Mutating a minibinder against DNA-binding protein HU-beta

The target is DNA-binding protein HU-beta from Enterobacterales.

Target sequence: MNKSQLINKISVDSCISKVAASRALNAMTASVIESLKNGDHVSLIGFGTFIVRIRTPRVVKNPQTGEKIFVKETKIPAFRAGRKLKNAVN

Starting binder sequence: MWERLYRIYERAKRGEFEEAKRLLREFIRELERMPESEEREILLSLARNILYLINVALDTDDPEEFFREETREDFREYERQKEYFRRNR

The predicted pose of the binder on its target:
């Protein structure tokens, strides 16, 4: 199912126009992006949670040369499926 | 400082989320007043991430499970980094 097919399904199932369904879906994805960008999250109880996972900065040592390297923090956007979603696919 | 962060983390794992948040905010403020260092940067990142994950956990249907699962891997790296700075003082 692609974006257009999802918009059509939302339109039919919610009894709203395709334009309204498209605007709602675009607002949803834009809101998730903005929330994660601002260091927040989006939780949809029963479905899942959009979060930012971080890899903390760390000191690592090259085992061959002994050189110390500082690895900076990195951030990865992620989705953690909720219980209902996990159960639905199993 | 590592031990203080660890004790706060243990409170959060037991479900003492509001007390852990209060202690984390205090801990972060103290770190922010310190001179910059690699150790400070690591501790700040860890503390801020724990605070973030508490806030996320409280918006889920099983906060304690969420928090334990999302923080499990960070714990191994925490111990390695703590030991590095202890030995290299």
């Amino acid at each position: 199912m692609n974006k257009s097919q999802l918009i059509n399904k939302i339109s039919v199932d919610s009894c709203i126009s395709k334009v309204a369904a498209s605007r709602a879906l675009n607002a949803m994805t834009a809101s998730v992006i903005e929330s994660l960008k601002n260091g927040d999250h989006v939780s949809l109880i029963g479905f899942g949670t959009f979060i930012v996972r971080i890899r903390t900065p760390r000191v690592v040592k090259n085992p061959q040369t002994g050189e110390k390297i500082f690895v900076k923090e990195t951030k990865i956007p992620a989705f953690r499926a909720g219980r209902k979603l996990k159960n639905a696919v199993n | 400082m590592w031990e203080r962060l660890y004790r706060i983390y243990e409170r959060a794992k037991r479900g003492e989320f509001e007390e852990a948040k209060r202690l984390l905010r205090e801990f972060i403020r103290e770190l922010e007043r310190m001179p910059e260092s690699e150790e400070r940067e690591i501790l700040l990142s860890l503390a801020r991430n724990i605070l973030y994950l508490i806030n996320v956990a409280l918006d889920t249907d099983d906060p304690e499970e969420f928090f334990r699962e999302e923080t499990r891997e960070d714990f191994r790296e925490y111990e390695r980094q703590k030991e590095y700075f202890r030995r290299n003082r």

All structures and effects on binding described here are computed predictions, not measurements.

After Asp59Asn/Glu70Asp/Glu77Gln, the binder is predicted to hold the target more loosely than the parent sequence, meaning the best design so far. Asn59 keeps its hydrogen bonds to target His41 and Ser43 but stops packing against the histidine. The shorter Asp70 still forms salt bridges with target Arg53 and Arg80, and Gln77 still meets target Arg58. Such small differences do not clearly explain the loss.

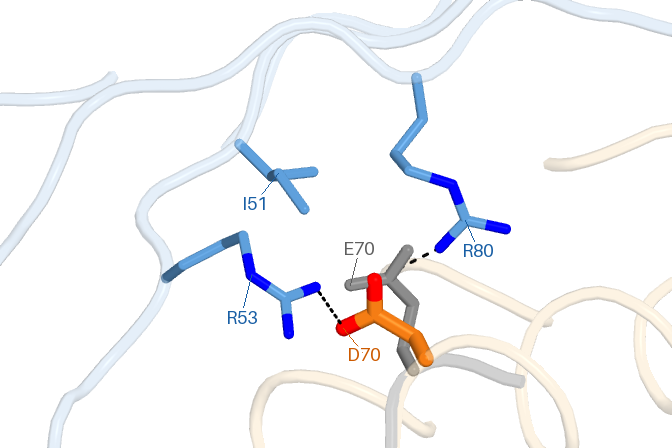
Glu70Asp beside target Ile51, Arg53 and Arg80, with the old side chain gray, the new one orange and target residues blue. In every panel, a dashed line is a polar contact in that particular model; only those that persist from model to model count as bonds in the text.

Tyr52Phe/Val56Ala/Tyr78Phe/Tyr84Phe is computed to be unfavorable for binding. In the binder's third helix, Tyr52 hydrogen-bonds to the backbone of target Asp40 and Val52. Phenylalanine keeps a ring in place but lacks the hydroxyl, and losing both bonds is a likely cost. Ala56 gives up target Ile51, Phe84 adds target Lys68, and position 78 stays off the interface.

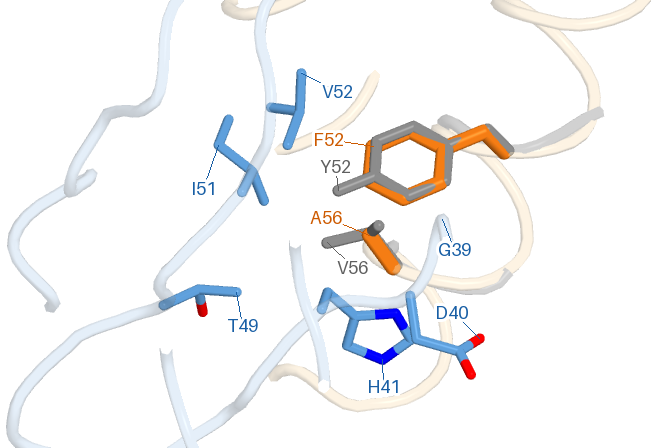
Tyr52Phe and Val56Ala near target Asp40, His41, Ile51 and Val52.

Introducing Glu38Ile/Ile42Phe/Asn55Tyr/Glu77Met leaves the predicted affinity about unchanged. Ile38 forfeits a salt bridge with target Lys68 but still lies against target Phe70. Phe42 rests on target Thr56, whereas isoleucine met Pro57, Arg58 and Phe70. Tyr55 only grazes target His41, and Met77 keeps target Arg58. The salt bridge appears dispensable, and the parent sequence is retained.

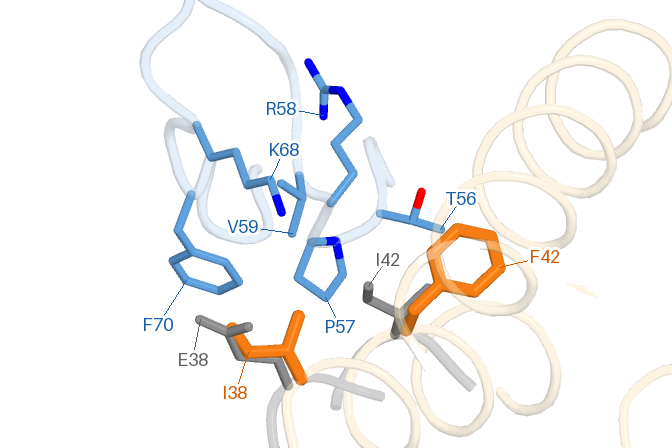
Ile42Phe and Glu38Ile near target Thr56, Pro57, Lys68 and Phe70.

With Glu38Arg/Val56Glu/Asp59Ser, the modelled hold is far looser. No reliable arrangement of the complex emerges, so explanations rest on the parent structure. There, Arg38 would bring a positive charge toward target Lys68, and Glu56 would press a carboxylate against nonpolar target Ile51. Either could be costly.

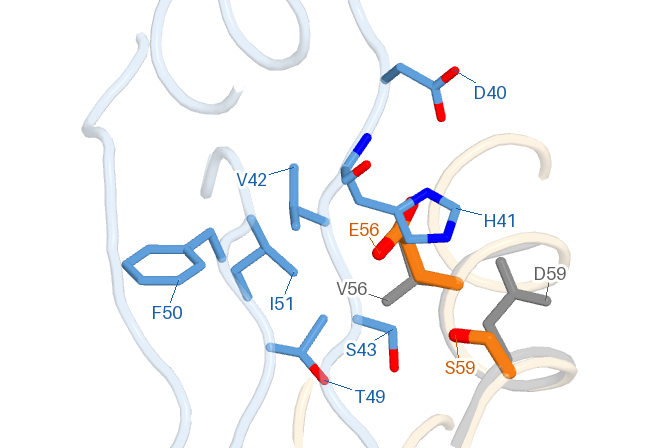
Val56Glu and Asp59Ser laid onto the parent's pose, near target His41, Ser43 and Ile51.

Glu38Pro/Val56Ala/Gln81His is predicted to be neutral for binding, so the parent stays. Pro38 still touches target Phe70. His81 hydrogen-bonds to target Thr56, replacing glutamine's bond to the target Val59 backbone. Ala56 again leaves target Ile51, which binder Tyr52 and Glu70 now reach, perhaps compensating for the smaller side chain.

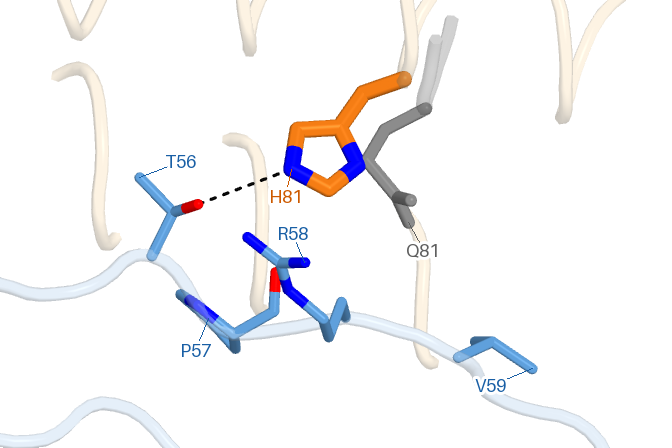
Gln81His among target Thr56, Pro57, Arg58 and Val59.

Introducing Ile42Val/Ser45Glu/Leu46Lys/Glu69Gln sharply decreases the computed affinity. Val42 scarcely reaches target Pro57, Arg58 and Phe70. Ser45 had hydrogen-bonded to target Glu73, and Glu45 instead sets one negative charge beside another. Lys46 gains a hydrogen bond to target Thr56, while Gln69 leaves target Arg80. Repulsion and thinner packing plausibly both contribute.

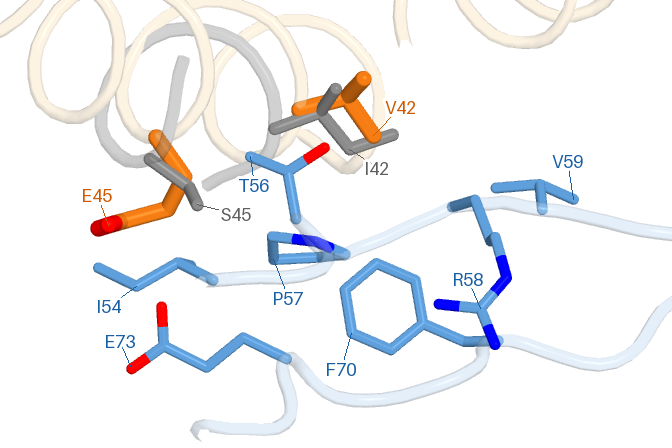
Ser45Glu and Ile42Val near target Pro57, Arg58, Phe70 and Glu73.

After Ile42Met/Glu70Met/Gln81Ser, the binder is expected to hold on more loosely. Met70, in the fourth helix, packs against target Ile51, Arg53 and Arg80 but cannot form glutamate's salt bridges with the arginines. Met42 loses target Phe70, and the short Ser81 makes no lasting contact. The added nonpolar packing seems insufficient to cover these losses.

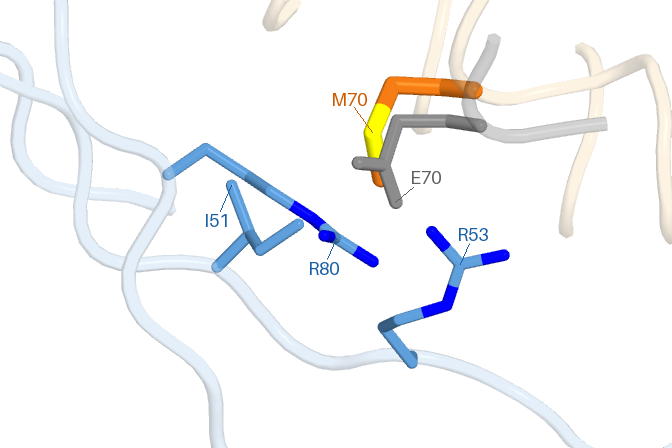
Glu70Met beside target Ile51, Arg53 and Arg80.

Glu38Gln/Val56Ala/Asp59Ser/Lys82Tyr is favorable for predicted binding and becomes the parent sequence. Gln38 keeps target Phe70 without the salt bridge, Ser59 preserves the hydrogen bonds to target His41 and Ser43, and Tyr82 lies off the interface. As Ala56 withdraws from target Ile51, binder Tyr52 and Glu70 reach it, and binder Phe66 gains target Thr49. Closer seating may help, but the same contacts appeared in a neutral mutant, so they cannot be the whole explanation.

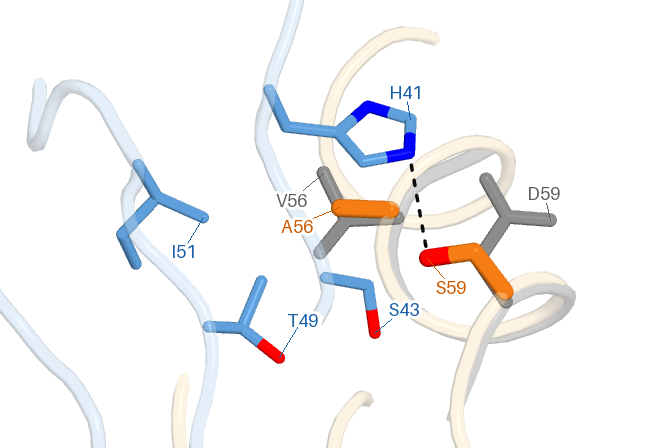
Asp59Ser and Val56Ala near target His41, Ser43, Thr49 and Ile51.

Introducing Tyr52Glu/Ser59Asp/Tyr84Phe greatly decreases the modelled affinity. Glu52 merely brushes target Gly39, abandoning the tyrosine's packing and both backbone hydrogen bonds. Asp59 restores the starting contacts, and Phe84 keeps target Val59 and Lys68, leaving position 52 as the likeliest cause.

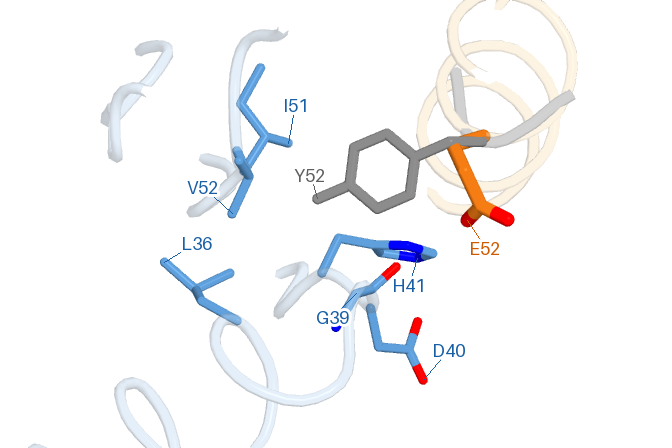
Tyr52Glu near target Gly39, Asp40, Ile51 and Val52.

After Ile42Ala/Tyr52Trp/Phe85Met, the predicted hold is much looser, and the binder cannot be placed with confidence. Alanine removes most of the side chain that met target Pro57, Arg58 and Phe70, tryptophan is bulkier than tyrosine and lacks its hydroxyl, and Met85 replaces a ring that lay on target Val59. Their effects cannot be separated.

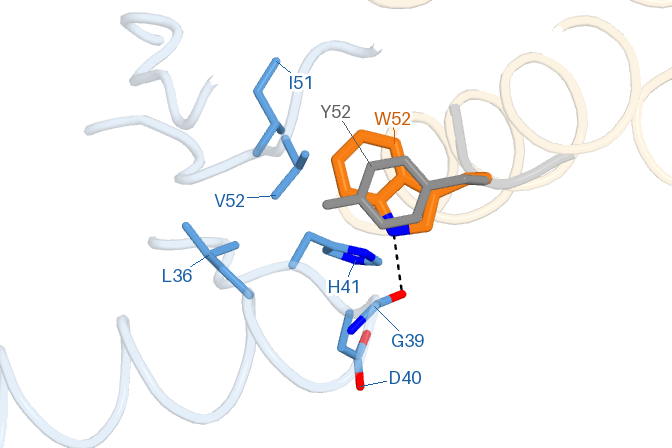
Tyr52Trp near target Gly39, Asp40, His41 and Val52.

Tyr52Phe/Glu77Asp/Phe85Leu/Asn88Tyr is computed to be strongly unfavorable. Phe52 again packs without the backbone hydrogen bonds. Asp77 no longer reaches target Thr56 and Arg58, Leu85 leaves target Val59, and Tyr88 finds no partner. Binder Gln81 also loses its bond to the Val59 backbone. Weakening two separate patches may explain the size of the drop.

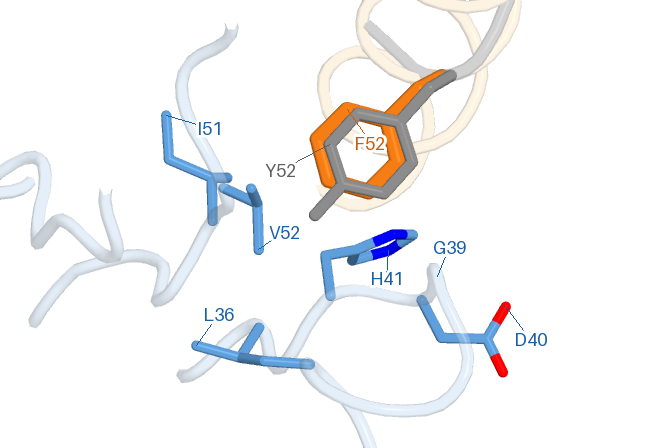
Tyr52Phe near target Gly39, Asp40, Ile51 and Val52.

Introducing Ile42Leu/Glu65Asn/Phe66Leu greatly decreases the expected affinity. Although an isomer of isoleucine, Leu42 only skims target Thr56 and Pro57. Leu66 keeps target Arg80 but loses Thr49 and Ile51, and Asn65 trades a salt bridge with target Arg83 for a hydrogen bond to Arg80. Shape apparently matters as well as hydrophobicity.

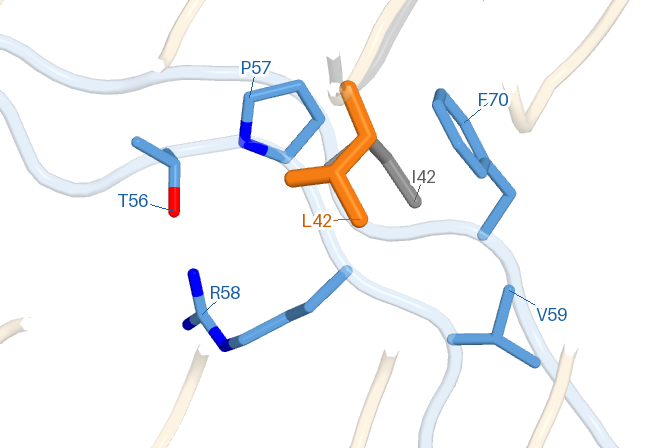
Ile42Leu near target Thr56, Pro57, Arg58 and Phe70.

With Leu23Glu/Tyr52Ile/Ala56Val/Ser59Asp, the binder is modelled as holding on more loosely. Ile52 makes no steady contact, and Glu23 is away from the target. Val56 and Asp59 recover their starting contacts, but binder Phe66 leaves target Thr49 and Ile51. New hydrogen bonds from binder Asn49 and Glu70 to target Arg53 may soften the loss of the tyrosine.

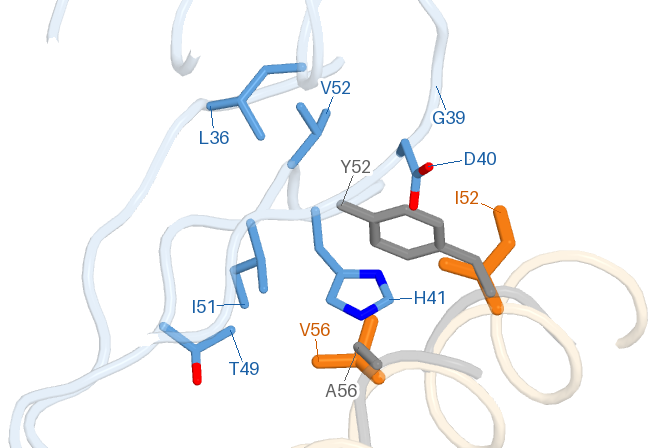
Tyr52Ile and Ala56Val near target Asp40, His41, Ile51 and Val52.

Glu41Arg/Ile42Val/Gln81Arg/Tyr84Phe is predicted to be highly unfavorable. Arg41 and Val42 both leave target Phe70, and Phe84 loses target Lys68. Arg81 hydrogen-bonds to target Thr56 but sits close to the positive target Arg58, which binder Glu77 no longer touches. Added positive charge probably suits this basic stretch poorly.

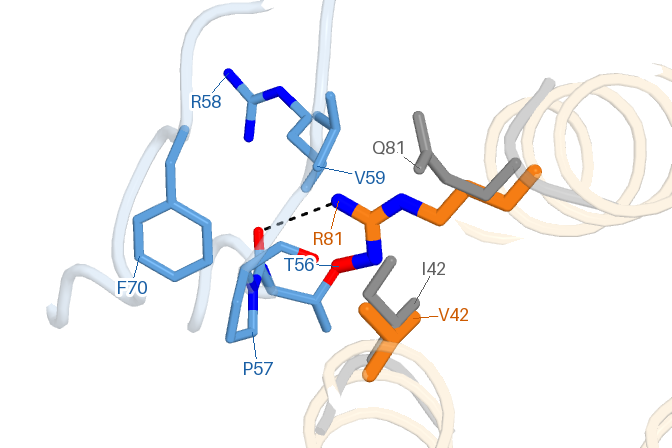
Ile42Val and Gln81Arg near target Thr56, Pro57, Arg58 and Phe70.

Introducing Asn55Gln/Ala56Asn/Phe66Trp/Asn88Gln sharply lowers the computed affinity. Asn56 gains a hydrogen bond to target His41, and the backbone of Trp66 gains one to target Arg80, while both glutamines remain peripheral. However, Trp66 loses target Thr49, and binder Tyr52 and Glu70 lose target Ile51. The larger side chains may disturb the fit around that isoleucine.

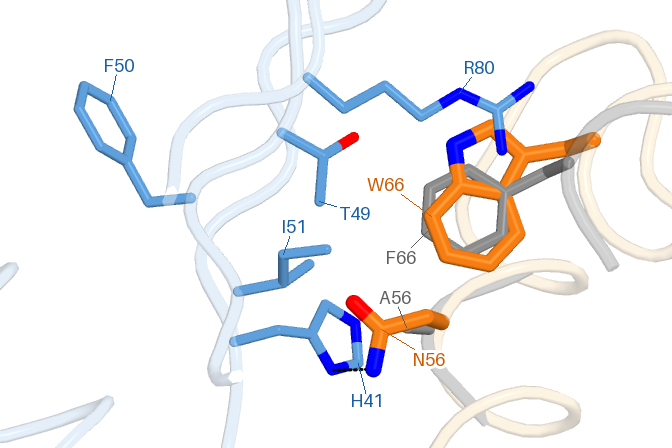
Phe66Trp and Ala56Asn near target His41, Thr49, Ile51 and Arg80.

After Asn49Ser/Glu77Lys/Tyr84Phe, the predicted hold is looser. Ser49 still packs against target Ile54, but Lys77 leaves target Thr56 and Arg58, possibly repelled by the arginine. Phe84 loses target Val59 and Lys68. It kept both in earlier mutants, so the missing hydroxyl alone is an unlikely explanation.

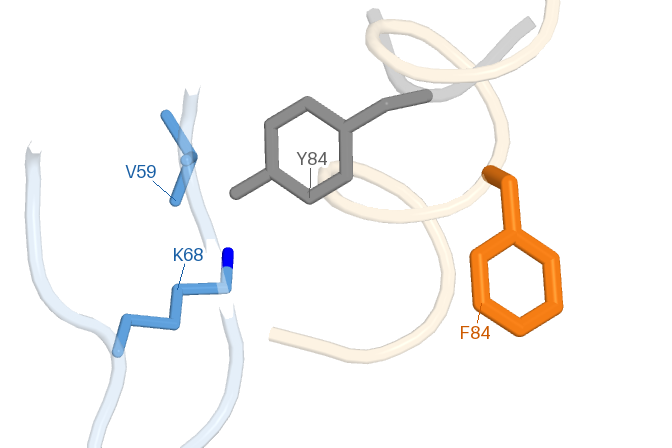
Tyr84Phe with target Val59 and Lys68.

Ala20Ser/Glu64Ile/Asp74Ala is computed to be favorable and is carried forward as the parent sequence. Positions 20 and 64 have no steady contact before or after, and position 74 goes from grazing target Ile54 to grazing Thr56. Binder Glu69 even loses a salt bridge with target Arg80. The contacts do not account for this gain.

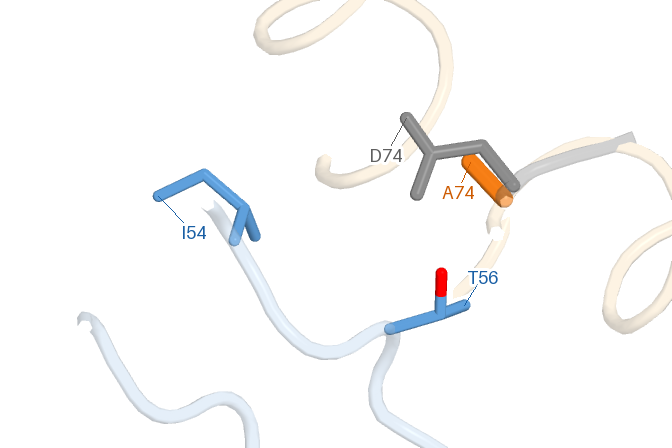
Asp74Ala near target Ile54 and Thr56.

Introducing Leu46Ser/Glu69Tyr/Tyr84Leu decreases the predicted affinity. The small Ser46 hardly reaches target Thr56, and Leu84 keeps target Val59 but loses Lys68. Tyr69 still lies against target Arg80, which gains a salt bridge from binder Glu65 but loses packing from binder Glu70. Reduced packing is a plausible cause.

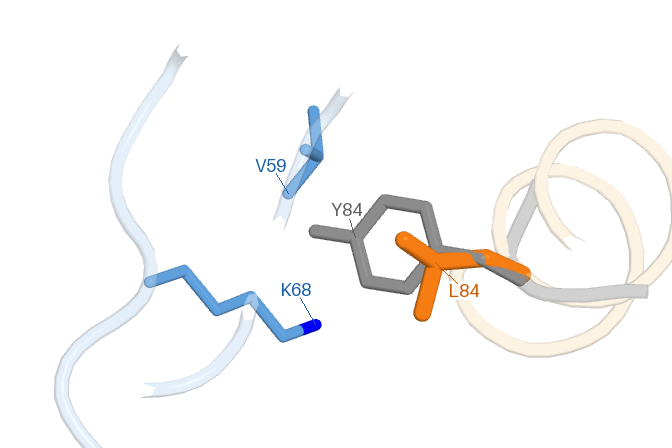
Tyr84Leu with target Val59 and Lys68.

The best design overall is Ala20Ser/Glu38Gln/Val56Ala/Asp59Ser/Glu64Ile/Asp74Ala/Lys82Tyr, which is predicted to bind better than the starting sequence through a confidently modelled interface.

Final binder sequence: MWERLYRIYERAKRGEFEESKRLLREFIRELERMPESQEREILLSLARNILYLINAALSTDDPIEFFREETREAFREYERQYEYFRRNR

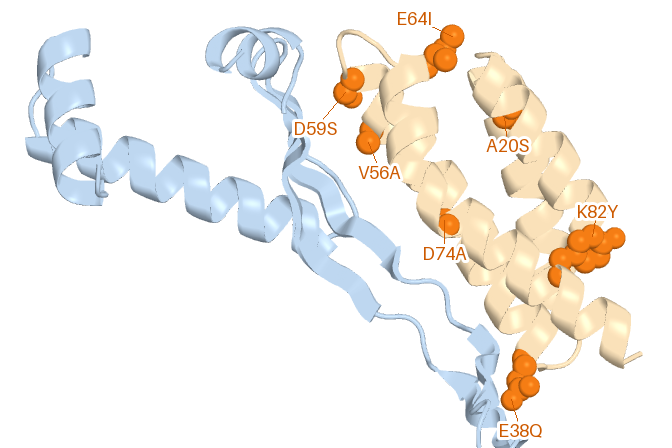
The final complex, with the target pale blue, the binder pale orange and side chains that differ from the start as orange spheres.

Because mutations always come in groups, preferences at single positions are inferences. The predictions favor an interface carried by the binder's third and fourth helices. Tyr52 supplies both a ring and hydrogen bonds to the backbone of target Asp40 and Val52, and every mutant replacing it fares worse. Ile42 fits target Pro57, Arg58 and Phe70, and only phenylalanine replaces it without a predicted loss. Around target Ile51, the favored set is a small nonpolar residue at 56, Phe66, and Glu70, which also pairs with target Arg53 and Arg80.

Small polar Ser45 and Ser59 suit target Glu73 and His41, respectively. Binder Leu46, Glu77, Gln81, Tyr84 and Phe85 cover target Thr56 through Val59, while position 38 accepts several uncharged side chains. The predictions disfavor positive charge near target Arg58 or Lys68, negative charge near target Glu73 or Ile51, and trading established packing for an extra hydrogen bond.